The target was a type II toxin-antitoxin system RelE/ParE family toxin from Myxococcota, or possibly one domain of it: MRRRSADQVHYSEEAENDLFEIGVYTWSEWGEEQFVKYIALLRETCEDIIPHKYRLARSVPKRPELLRWRCERHVIFFRKVNDGFEIVRVLHDRMLPSNHL

The starting design was an 89-residue minibinder: MSERLLKIAKEYAEKMDSKIYVKVFRDKKTGNLVYAFYVPLKRKLKRPFDYGSDDVHEIRRIIFIFFPNREVAEKNLEKILEELLKALQ

The predicted pose of the binder on its target:
């Protein structure tokens, strides 16, 4: 189960940049300990939780192929692909997705 | 960001067939400038990446490297990236 989830999750370049910016911001505001915890939580959600529970995810309005999953202050936008999942964006919950998707 | 650090990051990004994200930011708790590097791993490591440094954070196959100042970054970045490249091969 878990082995297949780890092998099936791909991150877009935009999502990689989103994660980097989140890491920098989190460290800048709250330091190393919070950075480690929060990045680990986001990665666990993307790689362990979403592949197991994606059928419970809500869709994005007007983009039915795009699914969203809230993780604390961020929303993970993702889609099912042939061999797993693609993480498309990881955006702060105050940002509307229409201009960032 | 120093020209030397950018040159090292570009060199290893090419060797790894990847991007290396780079930023200098101010840590609000300490007031120090932090030199940040992020290496997304596009493929599995073929050998353990066992670099014992407080500056390196490997979290579920992504590598963040945060240096407390420019001097530490210039001393250590190339060695860290070389060991990571070896672990990918």
């Amino acid at each position: 189960m878990r082995r297949r989830s780890a092998d099936q999750v791909h991150y877009s370049e935009e999502a990689e940049n989103d994660l980097f910016e989140i890491g920098v911001y989190t460290w800048s505001e709250w330091g190393e300990e919070q950075f480690v915890k929060y990045i680990a939580l986001l990665r666990e959600t993307c790689e362990d939780i979403i592949p197991h529970k994606y059928r419970l995810a809500r869709s994005v309005p007007k983009r039915p192929e795009l699914l969203r999953w809230r993780c604390e202050r961020h929303v993970i936008f993702f889609r099912k692909v042939n061999d797993g999942f693609e993480i498309v964006r990881v955006l702060h919950d105050r940002m509307l997705p229409s201009n960032h998707l | 960001m120093s020209e030397r650090l950018l040159k090292i990051a570009k060199e290893y990004a090419e060797k790894m067939d990847s991007k290396i994200y780079v930023k200098v930011f101010r840590d609000k708790k300490t007031g120090n400038l932090v030199y940040a590097f992020y290496v997304p791993l596009k493929r599995k490591l073929k050998r353990p990446f066992d670099y014992g440094s407080d500056d390196v954070h490997e979290i579920r196959r992504i590598i963040f490297i945060f240096f407390p100042n420019r001097e530490v970054a210039e001393k250590n970045l190339e060695k860290i990236l070389e060991e990571l490249l070896k672990a990918l091969q």

The site was largely helical. Target Phe20, Val24, Trp27, Phe35 and Ile39 formed a hydrophobic surface, bordered by acidic residues and Arg43, which the binder covered with four strands and their loops. All structures were models, and computation rather than measurement decided whether a change strengthened, weakened or maintained binding. Each step made two substitutions in the best binder so far, called the reference, and was compared with it.

The first step combined p.Asp27Glu in strand 1 with p.Lys29Ile in the following loop. Asp27 had touched and hydrogen-bonded to target Trp27, while Lys29 lay against target Trp30. Predicted binding was essentially unchanged, and the starting design remained the reference. Both new residues reproduced the old contacts, suggesting that a longer acid fitted and that isoleucine could replace the hydrocarbon stem of lysine.

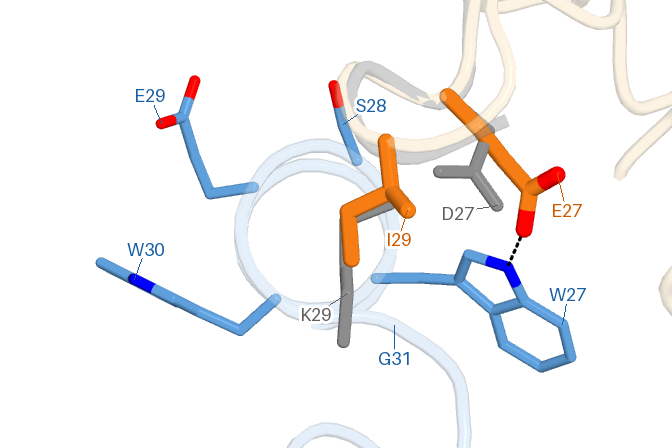
The substitutions p.Asp27Glu and p.Lys29Ile beside target Trp27 to Gly31, with old side chains gray, new ones orange and target residues blue. These views use one predicted model apiece and draw its polar contacts as dashes; the text follows the consensus of the predictions, so the two can differ.

Next came p.Tyr21Phe in strand 1 and p.Ile62Asp in strand 4. Tyr21 had rested on target Glu16, Asn17 and Phe20, and Ile62 on target Arg43. This design was expected to be a stronger binder and became the reference. Phe21 kept the same partners, whereas Asp62 formed a salt bridge with Arg43, and binder Lys19 now reached target Glu13. Pairing the arginine with an opposite charge was a plausible cause, although neither substitution was tested alone.

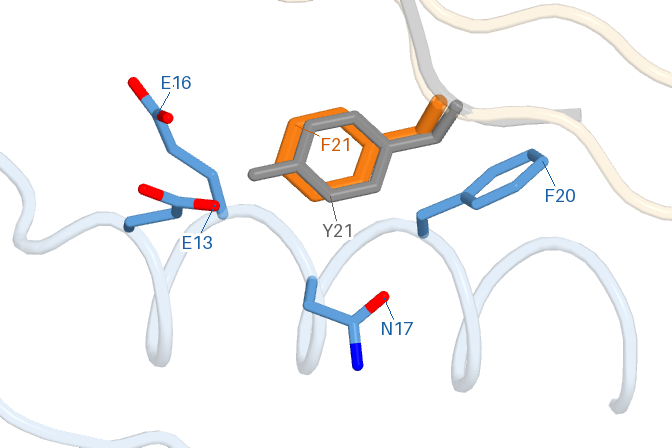
The substitution p.Tyr21Phe beside target Glu13, Glu16, Asn17 and Phe20.

In the third step, p.Phe21His replaced that same ring, and p.Arg61Asp changed a loop residue that by then only grazed target Ala6. The variant was expected to bind about as well, so the reference stood. His21 retained the contacts with target Glu16, Asn17 and Phe20, and Asp61 found no lasting partner. A polar ring apparently served at position 21, while the charge at 61 seemed unimportant.

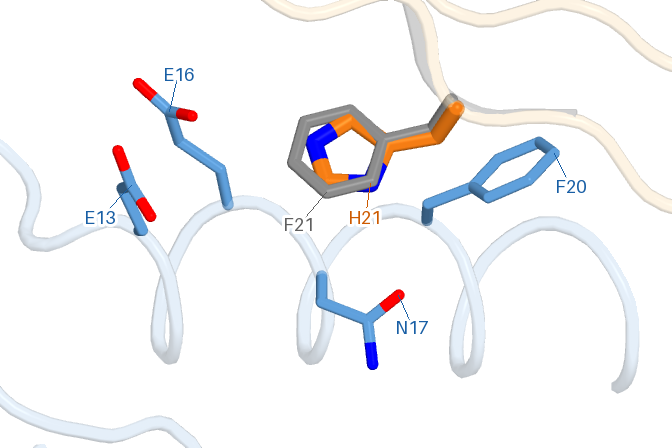
Target Glu13, Glu16, Asn17 and Phe20 around p.Phe21His.

The substitution p.Asp27Ser shortened the residue bonded to target Trp27, and p.Lys42Pro replaced a loop lysine that lightly brushed target Glu16. A much weaker binder was expected. Ser27 lost Trp27 and scarcely met target Ser28, Pro42 made no steady contact, and binder Lys29 and Pro40 came away from target Trp30 and Glu16, respectively. Serine may have been too short, or proline may have distorted its loop.

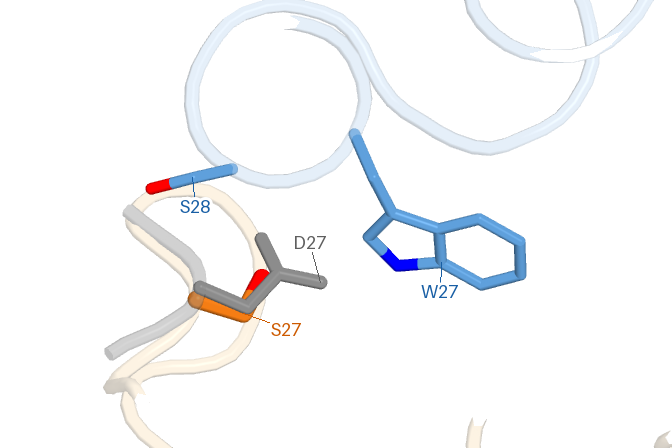
The substitution p.Asp27Ser near target Trp27 and Ser28.

The fifth step joined p.Lys28Asn, in a loop, with p.Phe64Leu in strand 4. Lys28 had made a main-chain hydrogen bond with target Ser28 and a salt bridge with Glu29; Phe64 had spanned target Phe20, Phe35 and Ile39. The result was expected to be a far weaker binder. Asn28 kept the main-chain bond and hydrogen-bonded to Glu29, but Leu64 reached only Phe35, and binder His57 lost its packing against target Trp27 and Phe35. Poorer coverage of the hydrophobic surface seemed the likelier cause.

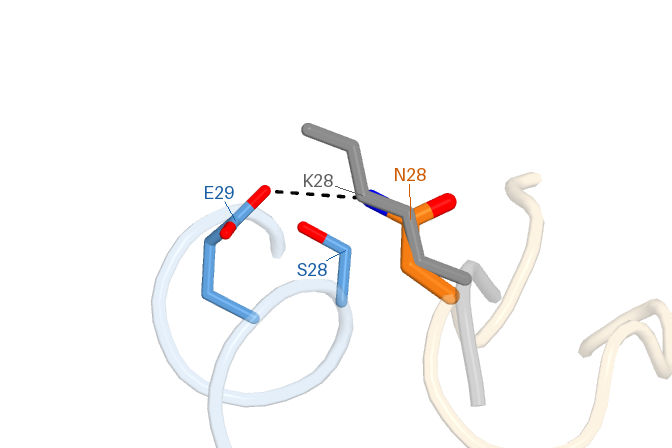
The substitution p.Lys28Asn beside target Ser28 and Glu29.

The phenylalanine over target Phe20, Phe35 and Ile39 was then changed by p.Phe64Trp, together with p.Arg61Lys at the loop position that skimmed target Ala6. Expected to be a stronger binder, this variant took over as the reference. Trp64 kept all three partners and added target Gly23, while Lys61 had no stable contact. Binder Lys42 also gained a hydrogen bond to the backbone of target Tyr11. Glycine leaves a hollow on a helix surface, and the larger indole ring probably filled it, though a contribution from Lys61 could not be excluded.

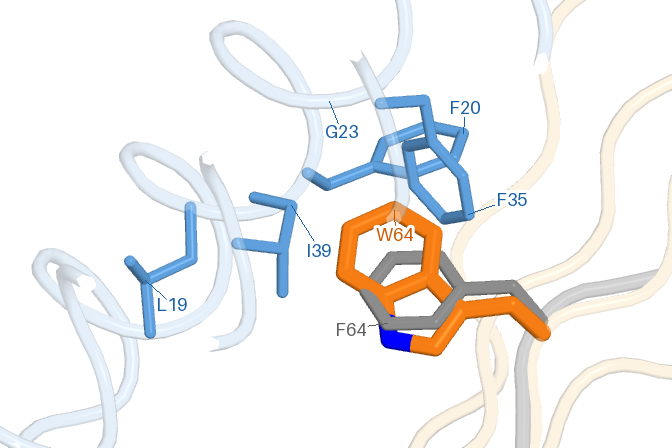
The substitution p.Phe64Trp among target Leu19, Phe20, Gly23, Phe35 and Ile39.

The seventh step introduced p.Ile59Tyr in strand 3 and p.Phe66Trp in strand 4. Ile59 had contacted target Phe35, Ile39 and Ala40, and Phe66 target Trp27 and Phe35. The pair was expected to give a weaker binder. The binder shifted on the target, leaving Tyr59 without a steady partner, although Trp66 kept both aromatic contacts. The space that suited isoleucine may not have accepted a long, rigid ring.

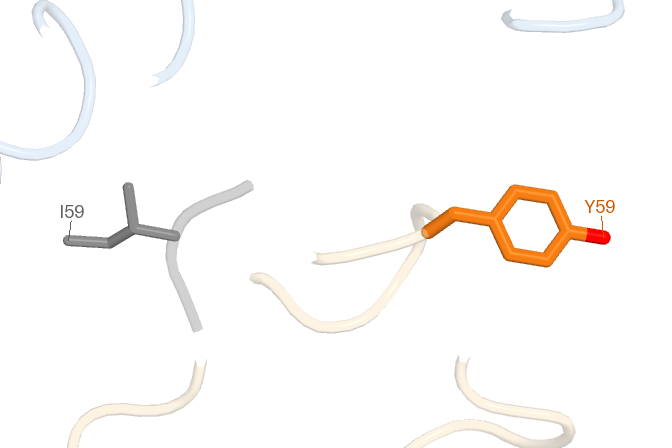
The substitution p.Ile59Tyr, with the old binder laid onto the new pose and no target residue close enough to draw.

Two basic residues were replaced by p.Lys23Phe and p.Arg60Phe. In strand 1, Lys23 had lain across target Phe20 and Val24 and paired with Glu21. In its loop, Arg60 had touched target Arg43 and Glu44, made a backbone hydrogen bond to Arg43, and formed salt bridges with Glu47 and Asp48. This design was expected to be a much weaker binder. Both phenylalanines preserved the packing but none of these polar bonds, whose loss at either position could have explained the decline.

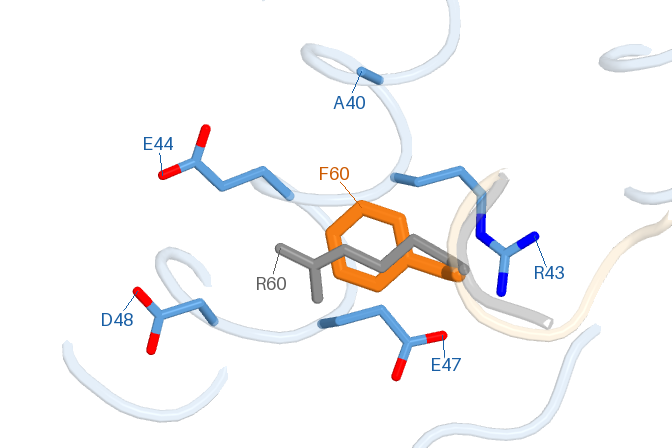
The substitution p.Arg60Phe facing target Ala40, Arg43, Glu44, Glu47 and Asp48.

The ninth step made p.Phe21Leu, at the ring on target Glu16, Asn17 and Phe20, and p.Phe66Gly, at the ring on target Trp27 and Phe35. The expectation was a weaker binder. Leu21 held only Phe20, and Gly66 hardly reached Trp27. Lost contact area was a likely reason, and glycine may also have loosened the strand.

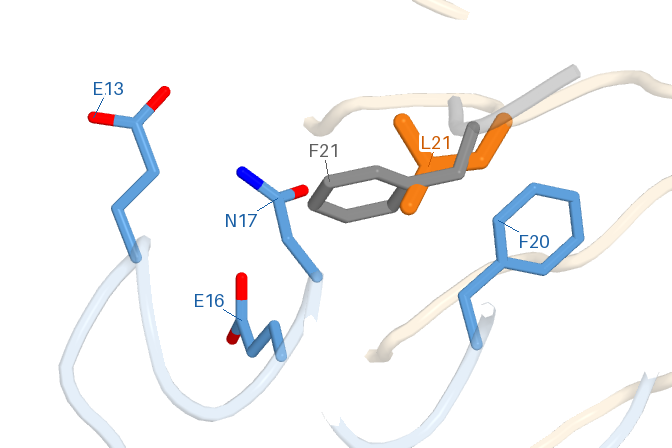
The substitution p.Phe21Leu near target Glu13, Glu16, Asn17 and Phe20.

Then p.Arg26Lys altered a strand 1 residue whose backbone bonded to target Ser28, and p.Arg60Tyr replaced the arginine paired with target Glu47 and Asp48. Expected binding stayed about level, and the reference was kept. Lys26 preserved the backbone bond. Tyr60 lay against target Arg43, Glu44 and Glu47, retained the backbone bond to Arg43, and hydrogen-bonded to Asp48. Its hydroxyl, absent from phenylalanine, may have made up for the lost salt bridges.

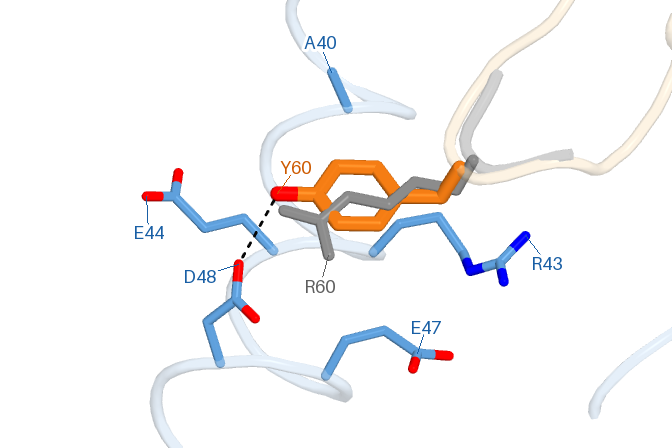
Target Ala40, Arg43, Glu44, Glu47 and Asp48 around p.Arg60Tyr.

The eleventh step paired p.Tyr38Leu in strand 2 with p.Trp64Tyr. Tyr38 had covered target Glu16 and Phe20, and Trp64 target Phe20, Gly23, Phe35 and Ile39. A far weaker binder was predicted. Leu38 lost Glu16, Tyr64 lost Phe20 and Gly23, and binder Lys42 gave up its salt bridge with target Glu16. Both replacements were smaller, and tyrosine brought a hydroxyl into nonpolar surroundings, so either could have contributed.

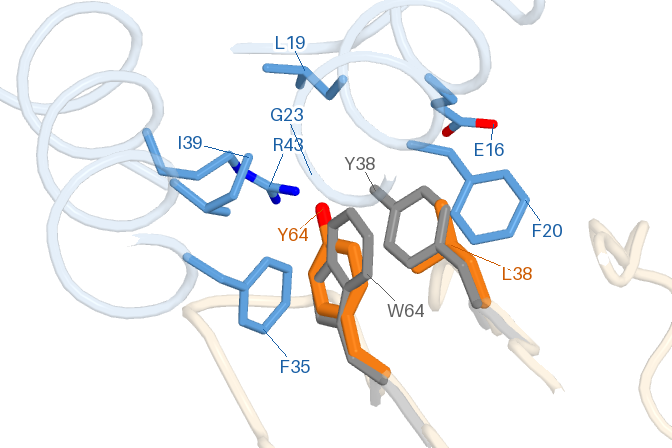
The substitutions p.Trp64Tyr and p.Tyr38Leu among target Glu16, Phe20, Gly23, Phe35 and Ile39.

With p.Phe21Tyr and p.Trp64Phe, the starting residues returned at two positions that both touched target Phe20. The variant was expected to be a weaker binder than the reference. Tyr21 kept its packing and added hydrogen bonds to target Glu16 and the backbone of Glu13, whereas Phe64 no longer reached target Gly23. This fitted the idea that filling the space over the glycine mattered.

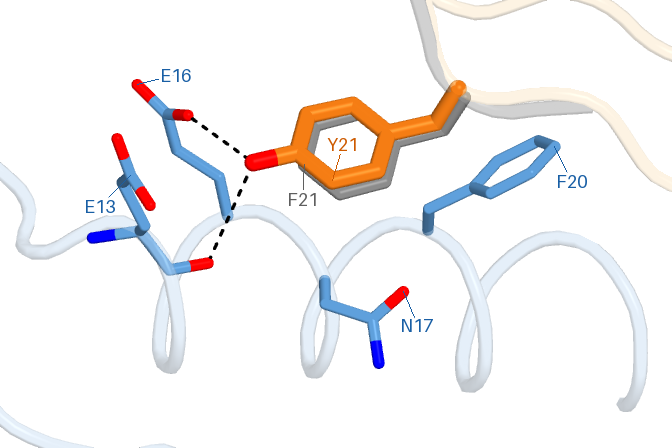
The substitution p.Phe21Tyr beside target Glu13, Glu16, Asn17 and Phe20.

The thirteenth step applied p.Phe21Asn to the ring on target Glu16, Asn17 and Phe20, and p.Arg60Val to the arginine stretching from target Arg43 to Asp48. Together they were expected to make a much weaker binder. Asn21 touched only Phe20 and Val60 only Arg43, although binder Lys61 gained a salt bridge with target Glu47. Both new side chains were probably too short to cover the former surfaces.

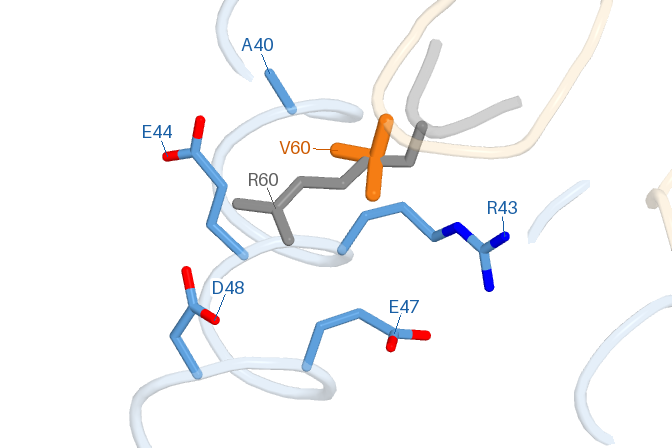
The substitution p.Arg60Val near target Ala40, Arg43, Glu44, Glu47 and Asp48.

Next, p.Lys19His replaced a loop lysine salt-bridged to target Glu13, while p.Phe21Tyr again changed the ring beside target Glu16. No appreciable change in binding was expected, and neither substitution was adopted. His19 had no persistent contact, and Tyr21 made its two hydrogen bonds as before. Either the salt bridge was worth little or those bonds offset its loss.

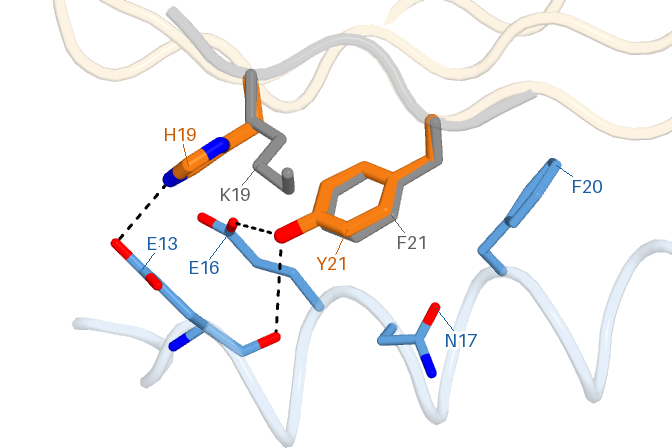
The substitutions p.Phe21Tyr and p.Lys19His with target Glu13, Glu16, Asn17 and Phe20.

In the fifteenth step, the same p.Phe21Tyr accompanied p.Lys28Thr, at the lysine that engaged target Ser28 and Glu29. The design was expected to bind much like the reference, which stayed in place. Tyr21 repeated its hydrogen bonds; Thr28 lost Glu29 but kept the main-chain bond and added another to the backbone of Ser28. Tyrosine had now been tolerated twice at position 21, pointing to position 64 for the twelfth step's decline and, indirectly, to Asp62 for the second step's gain.

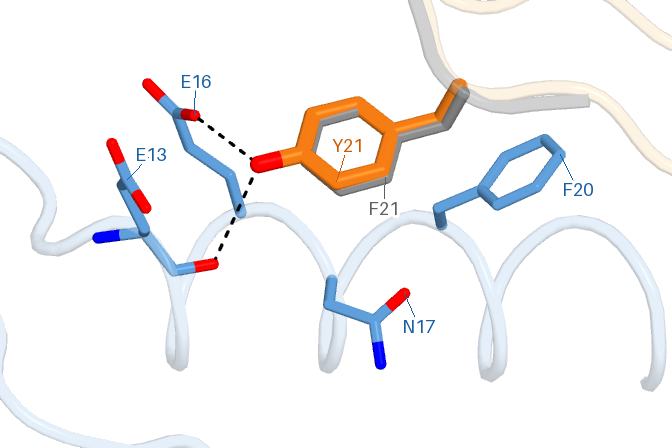
Target Glu13, Glu16, Asn17 and Phe20 around p.Phe21Tyr.

The substitutions p.Lys19Arg and p.Lys28Arg exchanged the lysines paired with target Glu13 and Glu29, respectively. Neither a stronger nor a weaker binder was expected, and the reference held. Arg19 touched Glu13 without a salt bridge, while Arg28 kept both its salt bridge and the main-chain bond to target Ser28. These loop positions apparently had room for a bulkier basic group.

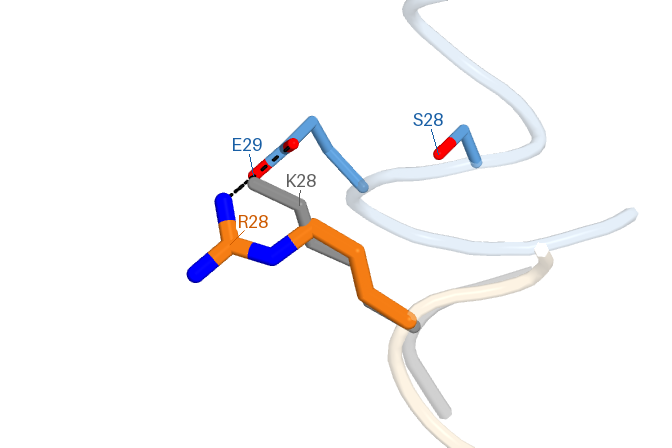
The substitution p.Lys28Arg beside target Ser28 and Glu29.

The seventeenth step brought p.Phe25Met, at a strand 1 ring on target Val24, Trp27 and Ser28, and p.Lys28Met, at the partner of target Glu29. Predicted binding was about the same, leaving the reference unchanged. Met25 still covered Val24 and Trp27, and Met28 lost the salt bridge but kept the main-chain bond to Ser28. A flexible hydrophobic chain seemed sufficient at position 25, and charge dispensable at 28.

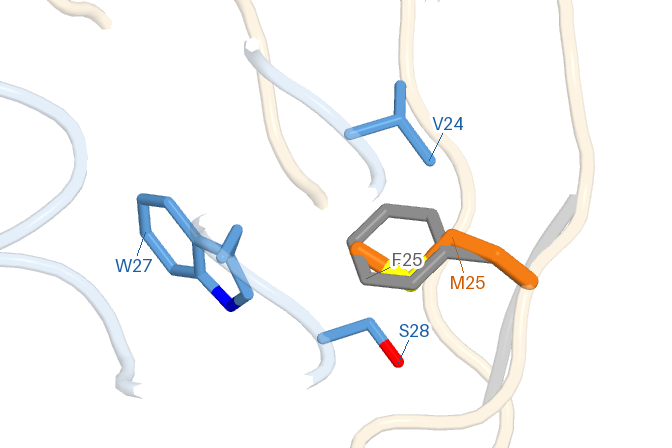
The substitution p.Phe25Met against target Val24, Trp27 and Ser28.

The substitutions p.Phe25Arg and p.Phe66Met replaced two rings that shared target Trp27, the latter also touching Phe35. This variant was expected to be a comparable binder and did not displace the reference. Arg25 lay along target Val24, Tyr25 and Ser28, and Met66 against Val24 and Trp27. Binder Arg26 and Asp27 lost their hydrogen bonds to the target, but binder Val34 gained contact with Trp27, so repacking may have balanced the losses.

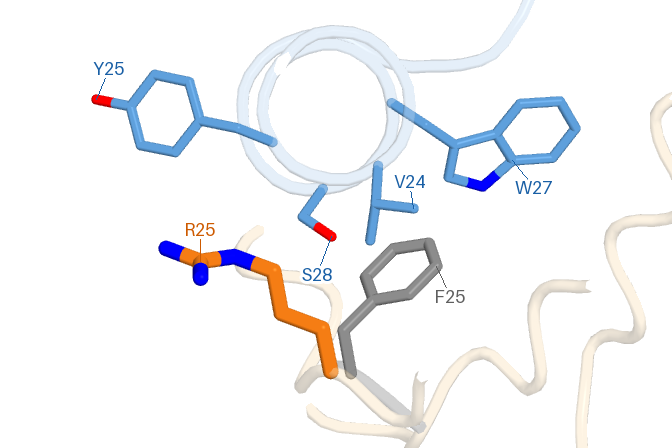
The substitution p.Phe25Arg among target Val24, Tyr25, Trp27 and Ser28.

The best design overall came from the sixth step and carried p.Tyr21Phe, p.Arg61Lys, p.Ile62Asp and p.Phe64Trp: MSERLLKIAKEYAEKMDSKIFVKVFRDKKTGNLVYAFYVPLKRKLKRPFDYGSDDVHEIRKDIWIFFPNREVAEKNLEKILEELLKALQ

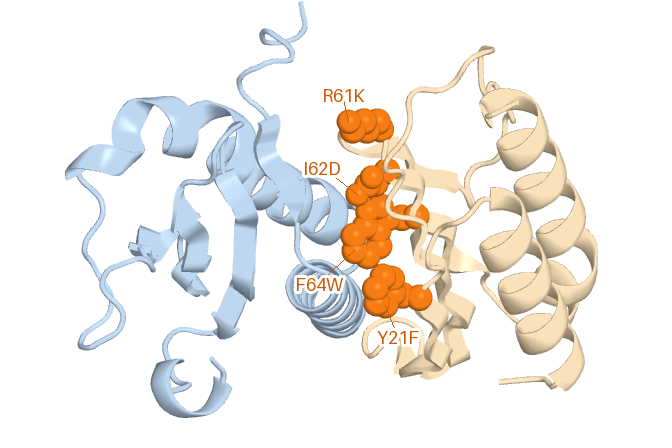
The whole final complex, with the target pale blue, the binder pale orange and side chains that differ from the start as orange spheres.

This design was expected to be a far stronger binder than the starting one, and its interface was modelled with confidence. The predictions favored broad coverage of the target's hydrophobic surface, with tryptophan at binder position 64 over target Gly23, isoleucine at 59, and a sizeable nonpolar residue, phenylalanine or methionine, at 66. Beside target Glu16 and Phe20 they favored flat rings: tyrosine at 38, and phenylalanine, tyrosine or histidine at 21.

Around that center they favored polar partners: aspartate at 62 for target Arg43, an acid at 27 for target Trp27, lysine at 23 for target Glu21, and arginine or tyrosine at 60 to reach target Asp48. Binder positions 19, 25, 26, 28, 29 and 61 were more permissive. Because substitutions came in pairs, these assignments remained inferences. On that evidence, the changes to avoid were smaller side chains at 38 and 64, loss of the ring at 21, tyrosine at 59, glycine at 66, proline at 42, and residues unable to keep the polar contacts at 23, 27 and 60.